The target is a NIF system FeS cluster assembly NifU N-terminal domain-containing protein from Phytoplasma.

Target sequence: MKIDELYRKIILDNYHNPFNKGLLFNEKEKKYLILEAKNIFCNEFIKIQIFFNQDNILDIRYETEGCVILTASASLMSFFLKKIDLDLCISKIDNFLKMVKNQKFDSEKIDKDLYSFKNISFFPSKIHCVAMPWKLTSKIIKKYIKINLKNF

Starting binder sequence: QIVFPDTKVLELYVEMRIIELMQRIGELSDEERRDLALLQRIHAYLERASQAEKEAVMELFQNDPELNAILQ

The structures and binding effects described here are all inferred by computation, and none has been measured.

The first variant is M16I/E47I. In the starting binder, which serves as the baseline, M16 on helix 1 rests against the target's Y7, R8 and I11, while E47 on helix 2 only grazes the target's S125. The variant is predicted to be far less able to bind, and no reliable bound structure emerges. Shorter, branched isoleucine may fit poorly where flexible methionine did, though the two edits cannot be judged separately.

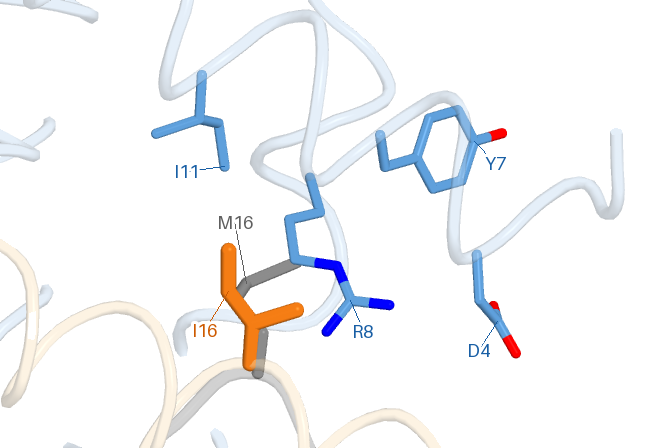
M16I beside target D4, Y7, R8 and I11, with the old side chain in gray, the new one in orange and target residues in blue. Each close-up shows one of several predicted models, with close polar atoms joined by dashes; the text goes by what most predictions agree on, which may be fewer bonds.

Y13F/E20F changes two residues on helix 1. Y13 lies against the target's R8 and L12, and E20 touches the target's D4, an acid like itself. Predicted affinity is roughly maintained, and the baseline stands. F13 keeps the tyrosine's partners, while F20 meets target D4 and Y7 without the charge conflict. Binder Q23 and L71 pick up contacts, but binder D6 loses its hydrogen bond to target Y15, so gains and losses may cancel.

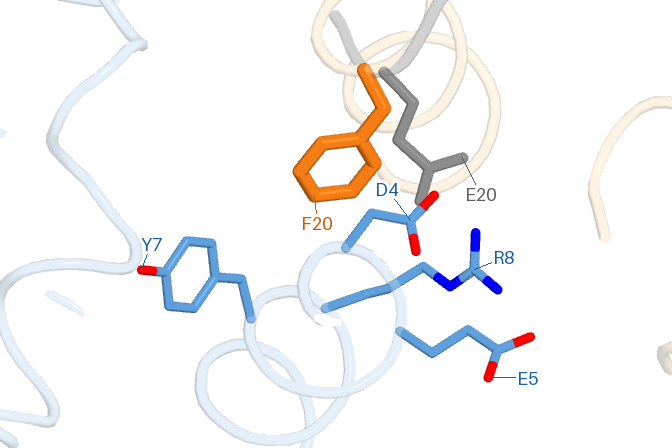
E20F with target D4, E5, Y7 and R8.

D6L replaces an aspartate in the loop before helix 1 that hydrogen-bonds to the target's Y15. Computed affinity declines sharply, and the binder has no dependable placement. Leucine cannot accept a hydrogen bond, but the previous variant lost that bond with little overall change. Aspartates just ahead of a helix often stabilize its first turn, so D6 may also support the binder's own structure.

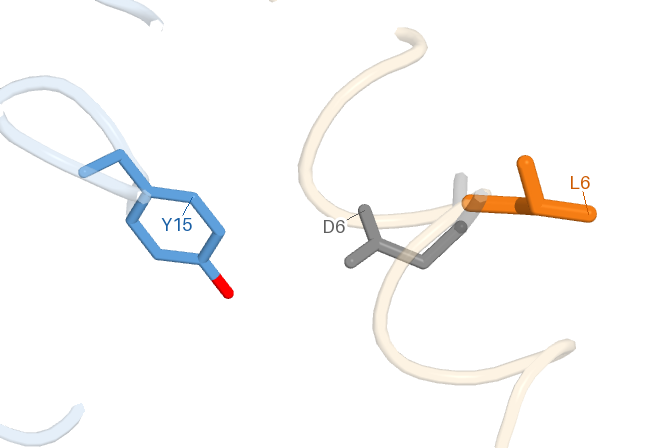
D6L next to target Y15.

I19F alters a helix 1 residue that sits against the target's F122 and F123. The model suggests much looser binding than the baseline and gives no credible complex. Although an aromatic ring might seem a natural partner for two phenylalanines, the space probably suits compact isoleucine better than a bulky, rigid side chain.

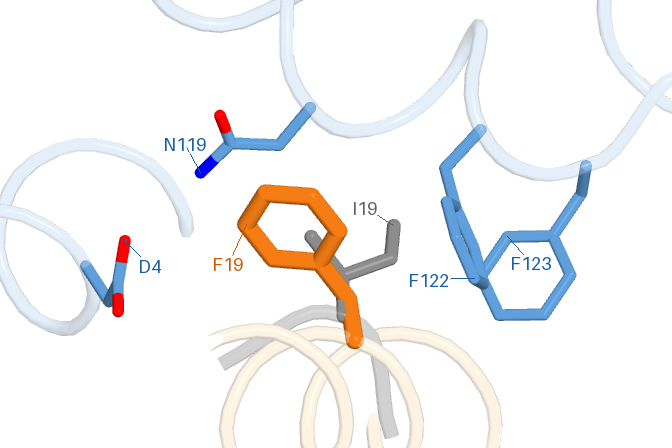
I19F among target D4, N119, F122 and F123.

Y13H returns to the tyrosine that lies on the target's R8 and L12. This variant is expected to bind the target better, and it becomes the baseline. H13 gives up target L12 but stays against R8 and now hydrogen-bonds to it. Binder L12 reaches target V68, the backbone of binder L71 also bonds to R8, and binder E20 is no longer at odds with D4. A small ring with a nitrogen that can accept a hydrogen bond plausibly suits the arginine better than tyrosine or phenylalanine does.

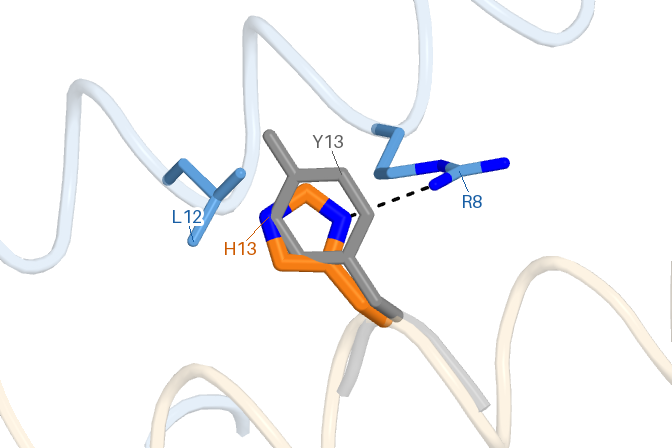
Y13H with target R8 and L12.

L12I edits the binder's helix 1 leucine, which nestles among the target's I11, L12, V68 and I69. Predicted affinity decreases relative to the baseline, and leucine stays. Isoleucine touches the same residues, but binder V9 loses target L12 and binder D6 loses its bond to Y15, while binder I19 gains N119. Branching close to the backbone may change how the helix seats, even though the side chain is equally large and hydrophobic.

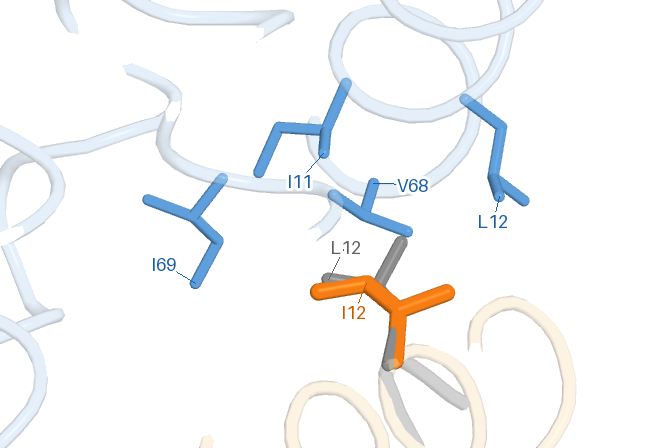
L12I among target I11, L12, V68 and I69.

M16E changes the methionine alone, which in this baseline contacts the target's R8 and I11. Modelled affinity falls steeply, with no trustworthy bound arrangement. Glutamate could in principle pair with R8, but it would also place a charge against nonpolar I11. Together with the variant containing M16I, this suggests a need for a long, flexible, uncharged side chain.

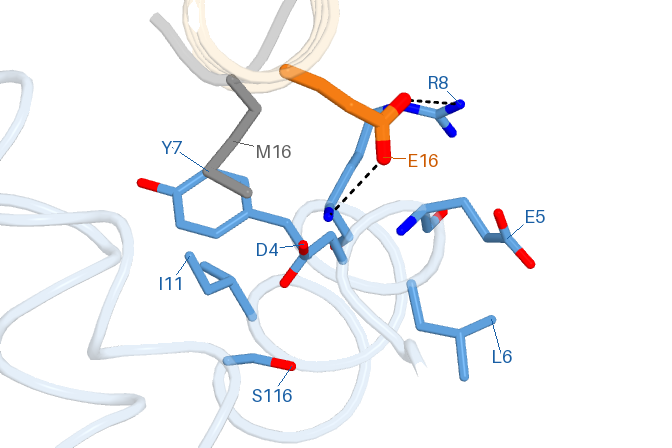
M16E near target D4, Y7, R8 and I11.

P5R replaces a proline in the binder's opening loop that just brushes the target's H16. Binding is likely on par with the baseline, so the edit is not kept. The arginine rests against H16, and binder E20 again comes close to the like charge of D4. An added contact at the edge of the interface seems to bring little net benefit.

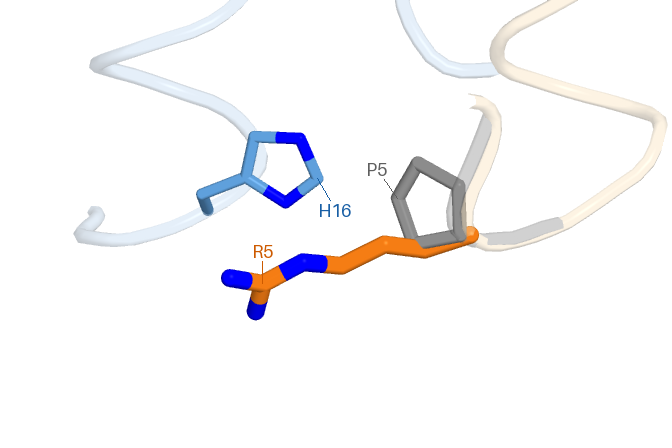
P5R beside target H16.

E15I removes a helix 1 glutamate that lies against the target's F123 and forms a salt bridge with its K126. The variant is predicted to be about as able to bind, and the baseline is unchanged. I15 touches both F123 and K126, binder E47 takes over the salt bridge, and binder I19 gains target N119. The neighboring acid may compensate, so this result does not show that the charge pairing is dispensable.

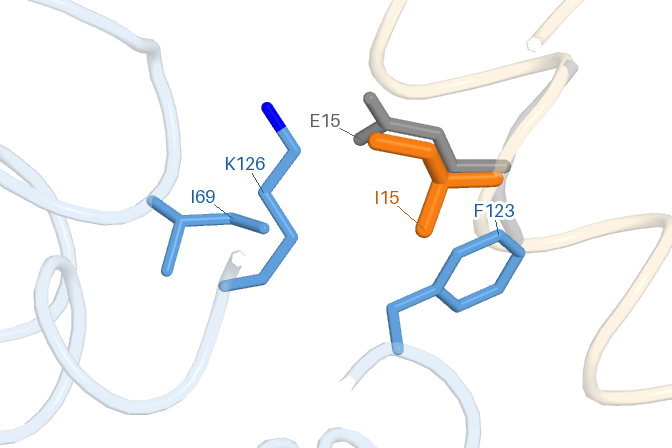
E15I with target I69, F123 and K126.

L12E substitutes the binder leucine surrounded by the target's I11, L12, V68 and I69. Computed affinity drops far below the baseline, and no convincing complex forms. A carboxylate among these hydrocarbon side chains would probably shed its water without finding a polar partner in return.

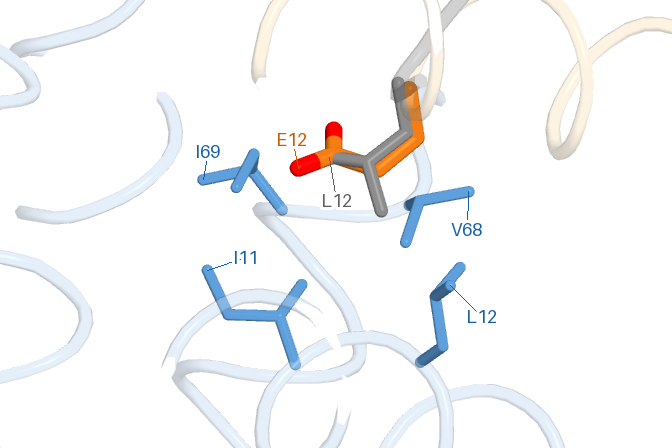
L12E among target I11, L12, V68 and I69.

R17D reverses the charge of a helix 1 arginine that sits near the target's R8, also positive. Predicted affinity declines severely, and the binder's position becomes uncertain. The contacts do not explain this, since the edit should relieve a repulsion. Aspartate is a poor helix former, and it may also disturb interactions within the binder.

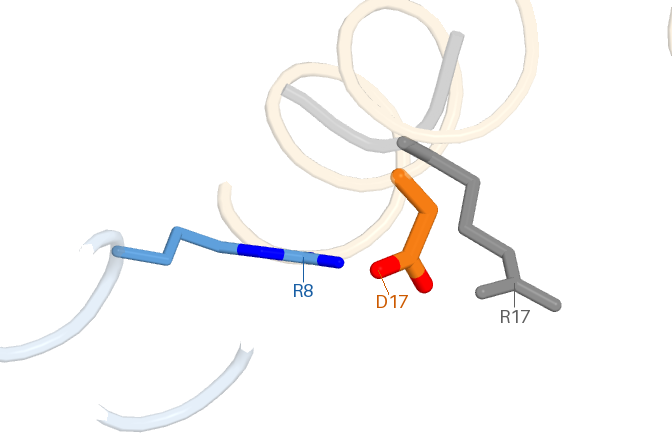
R17D, laid onto the earlier design's pose, with target R8.

K8Q/E20I changes two charged residues on helix 1. K8 hydrogen-bonds to the backbone of the target's G66, while E20 touches target D4 and, in this baseline, forms a salt bridge with R8. The model points to much weaker binding and cannot place the binder reliably. Glutamine may be too short to replace lysine's bond, and isoleucine cannot form a salt bridge, but the share of each edit is unknown.

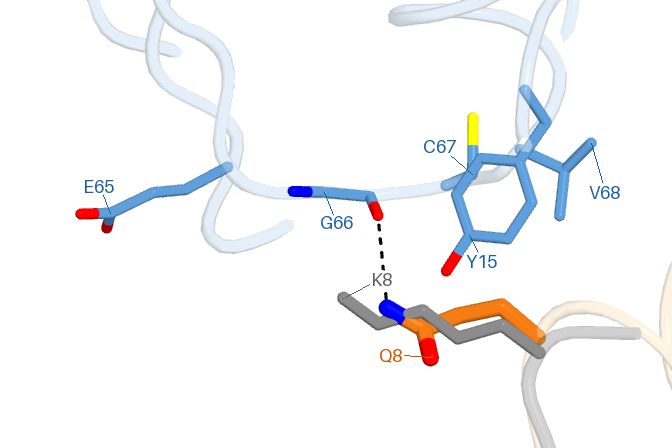
K8Q near target Y15, E65, G66, C67 and V68.

L12F again edits the binder leucine that contacts the target's I11, L12, V68 and I69. This variant is predicted to be far better able to bind, and it becomes the baseline. F12 keeps all those partners and extends to R8. Binder E15 now lies against target K126, and binder I19 exchanges F122 for N119, although H13 loses its packing on R8 and E20 nears the charge of D4 again. Read alongside L12I and L12E, the result suggests a hydrophobic patch with room to spare, which a broad ring fills more completely.

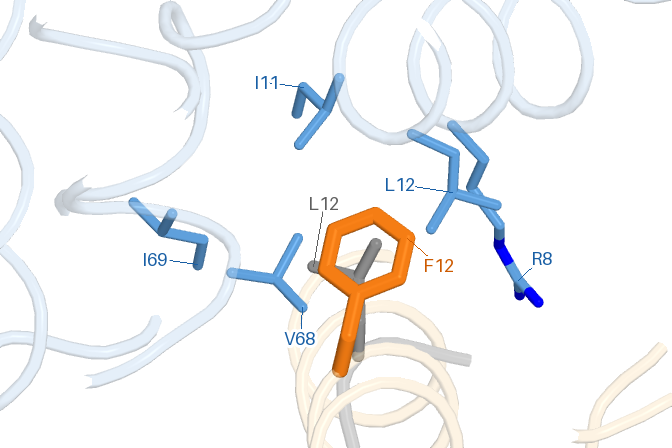
L12F with target R8, I11, L12, V68 and I69.

E20W/M22Q makes two edits on helix 1. E20 lies close to the target's D4 and pairs with its R8, while M22 rests on its F122. Expected affinity decreases, and neither edit is retained. W20 contacts target I3 and D4 but cannot keep the salt bridge, and Q22 only skims F122. Either loss could outweigh the relief of repulsion, both at D4 and between binder R17 and target R8.

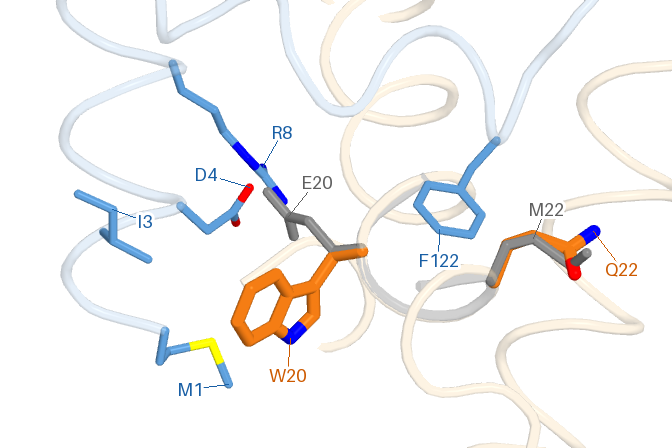
E20W/M22Q with target M1, I3, D4, R8 and F122.

I18T/D64N pairs an edit on helix 1, where I18 touches the target's F123, with one in a loop, where D64 has no lasting target contact. Predicted affinity improves, and both edits enter the baseline. T18 still touches F123, and N64 remains without a steady partner. The contacts offer no clear explanation, and neither edit can be credited alone.

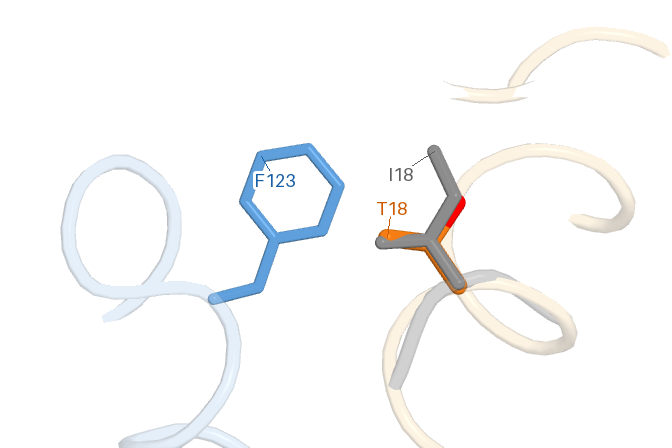
I18T against target F123.

E20I/L71I changes the glutamate that touches the target's D4 and pairs with its R8, along with a helix 4 leucine whose backbone hydrogen-bonds to R8. Binding is computed to be looser than the baseline, which is kept. I71 preserves the backbone bond and binder Q72 adds another, but I20 retains only the D4 contact and binder H13 loses its bond to R8. These lost side-chain interactions with R8 are a plausible cause. That reading also fits the earlier tolerance of E20F, made in a design where E20 showed no such salt bridge.

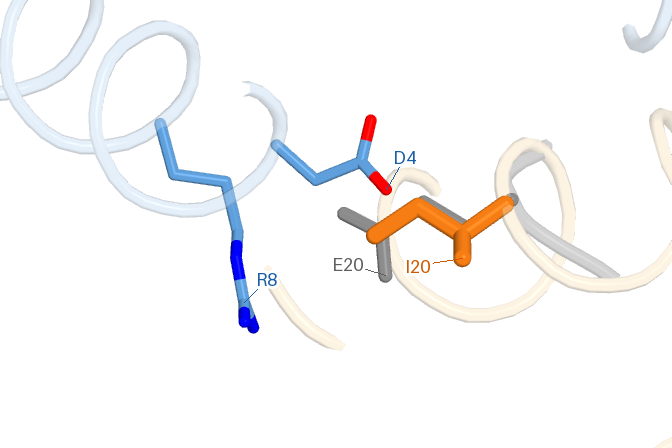
E20I between target D4 and R8.

The best design overall carries L12F/Y13H/I18T/D64N. It is predicted to bind far better than the starting binder, and its interface is modelled with confidence.

Final binder sequence: QIVFPDTKVLEFHVEMRTIELMQRIGELSDEERRDLALLQRIHAYLERASQAEKEAVMELFQNNPELNAILQ

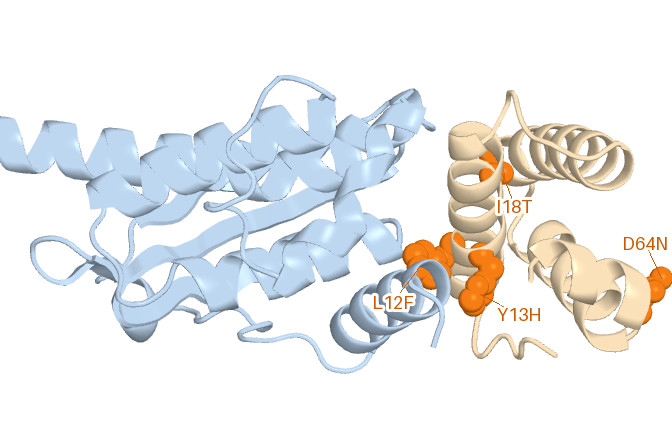
The final complex, with the target in pale blue, the binder in pale orange and side chains that differ from the start as orange spheres.

The predictions favor a binder whose first helix spans two hydrophobic areas of the target. The area formed by I11, L12, V68 and I69 is best served by phenylalanine at binder position 12, with a flexible methionine at 16 covering I11 and R8. The area around F122 and F123 is met by binder E15, T18, I19, M22 and H43, and position 19 prefers isoleucine to phenylalanine.

Among the polar contacts, the predictions favor a hydrogen-bonding histidine at binder position 13 for target R8, probably supported by binder E20 and the backbone of L71. Binder D6, facing target Y15, is worth keeping, as is K8, facing G66, though K8 was never changed alone. Positions 5 and 15 tolerate the substitutions tried. The changes to avoid are acids at 12 and 16, isoleucine at 12, leucine at 6, phenylalanine at 19 and aspartate at 17. Like charges that sit close together are not in themselves a reason to edit, since no variant that replaced binder R17 or E20 is predicted to bind better.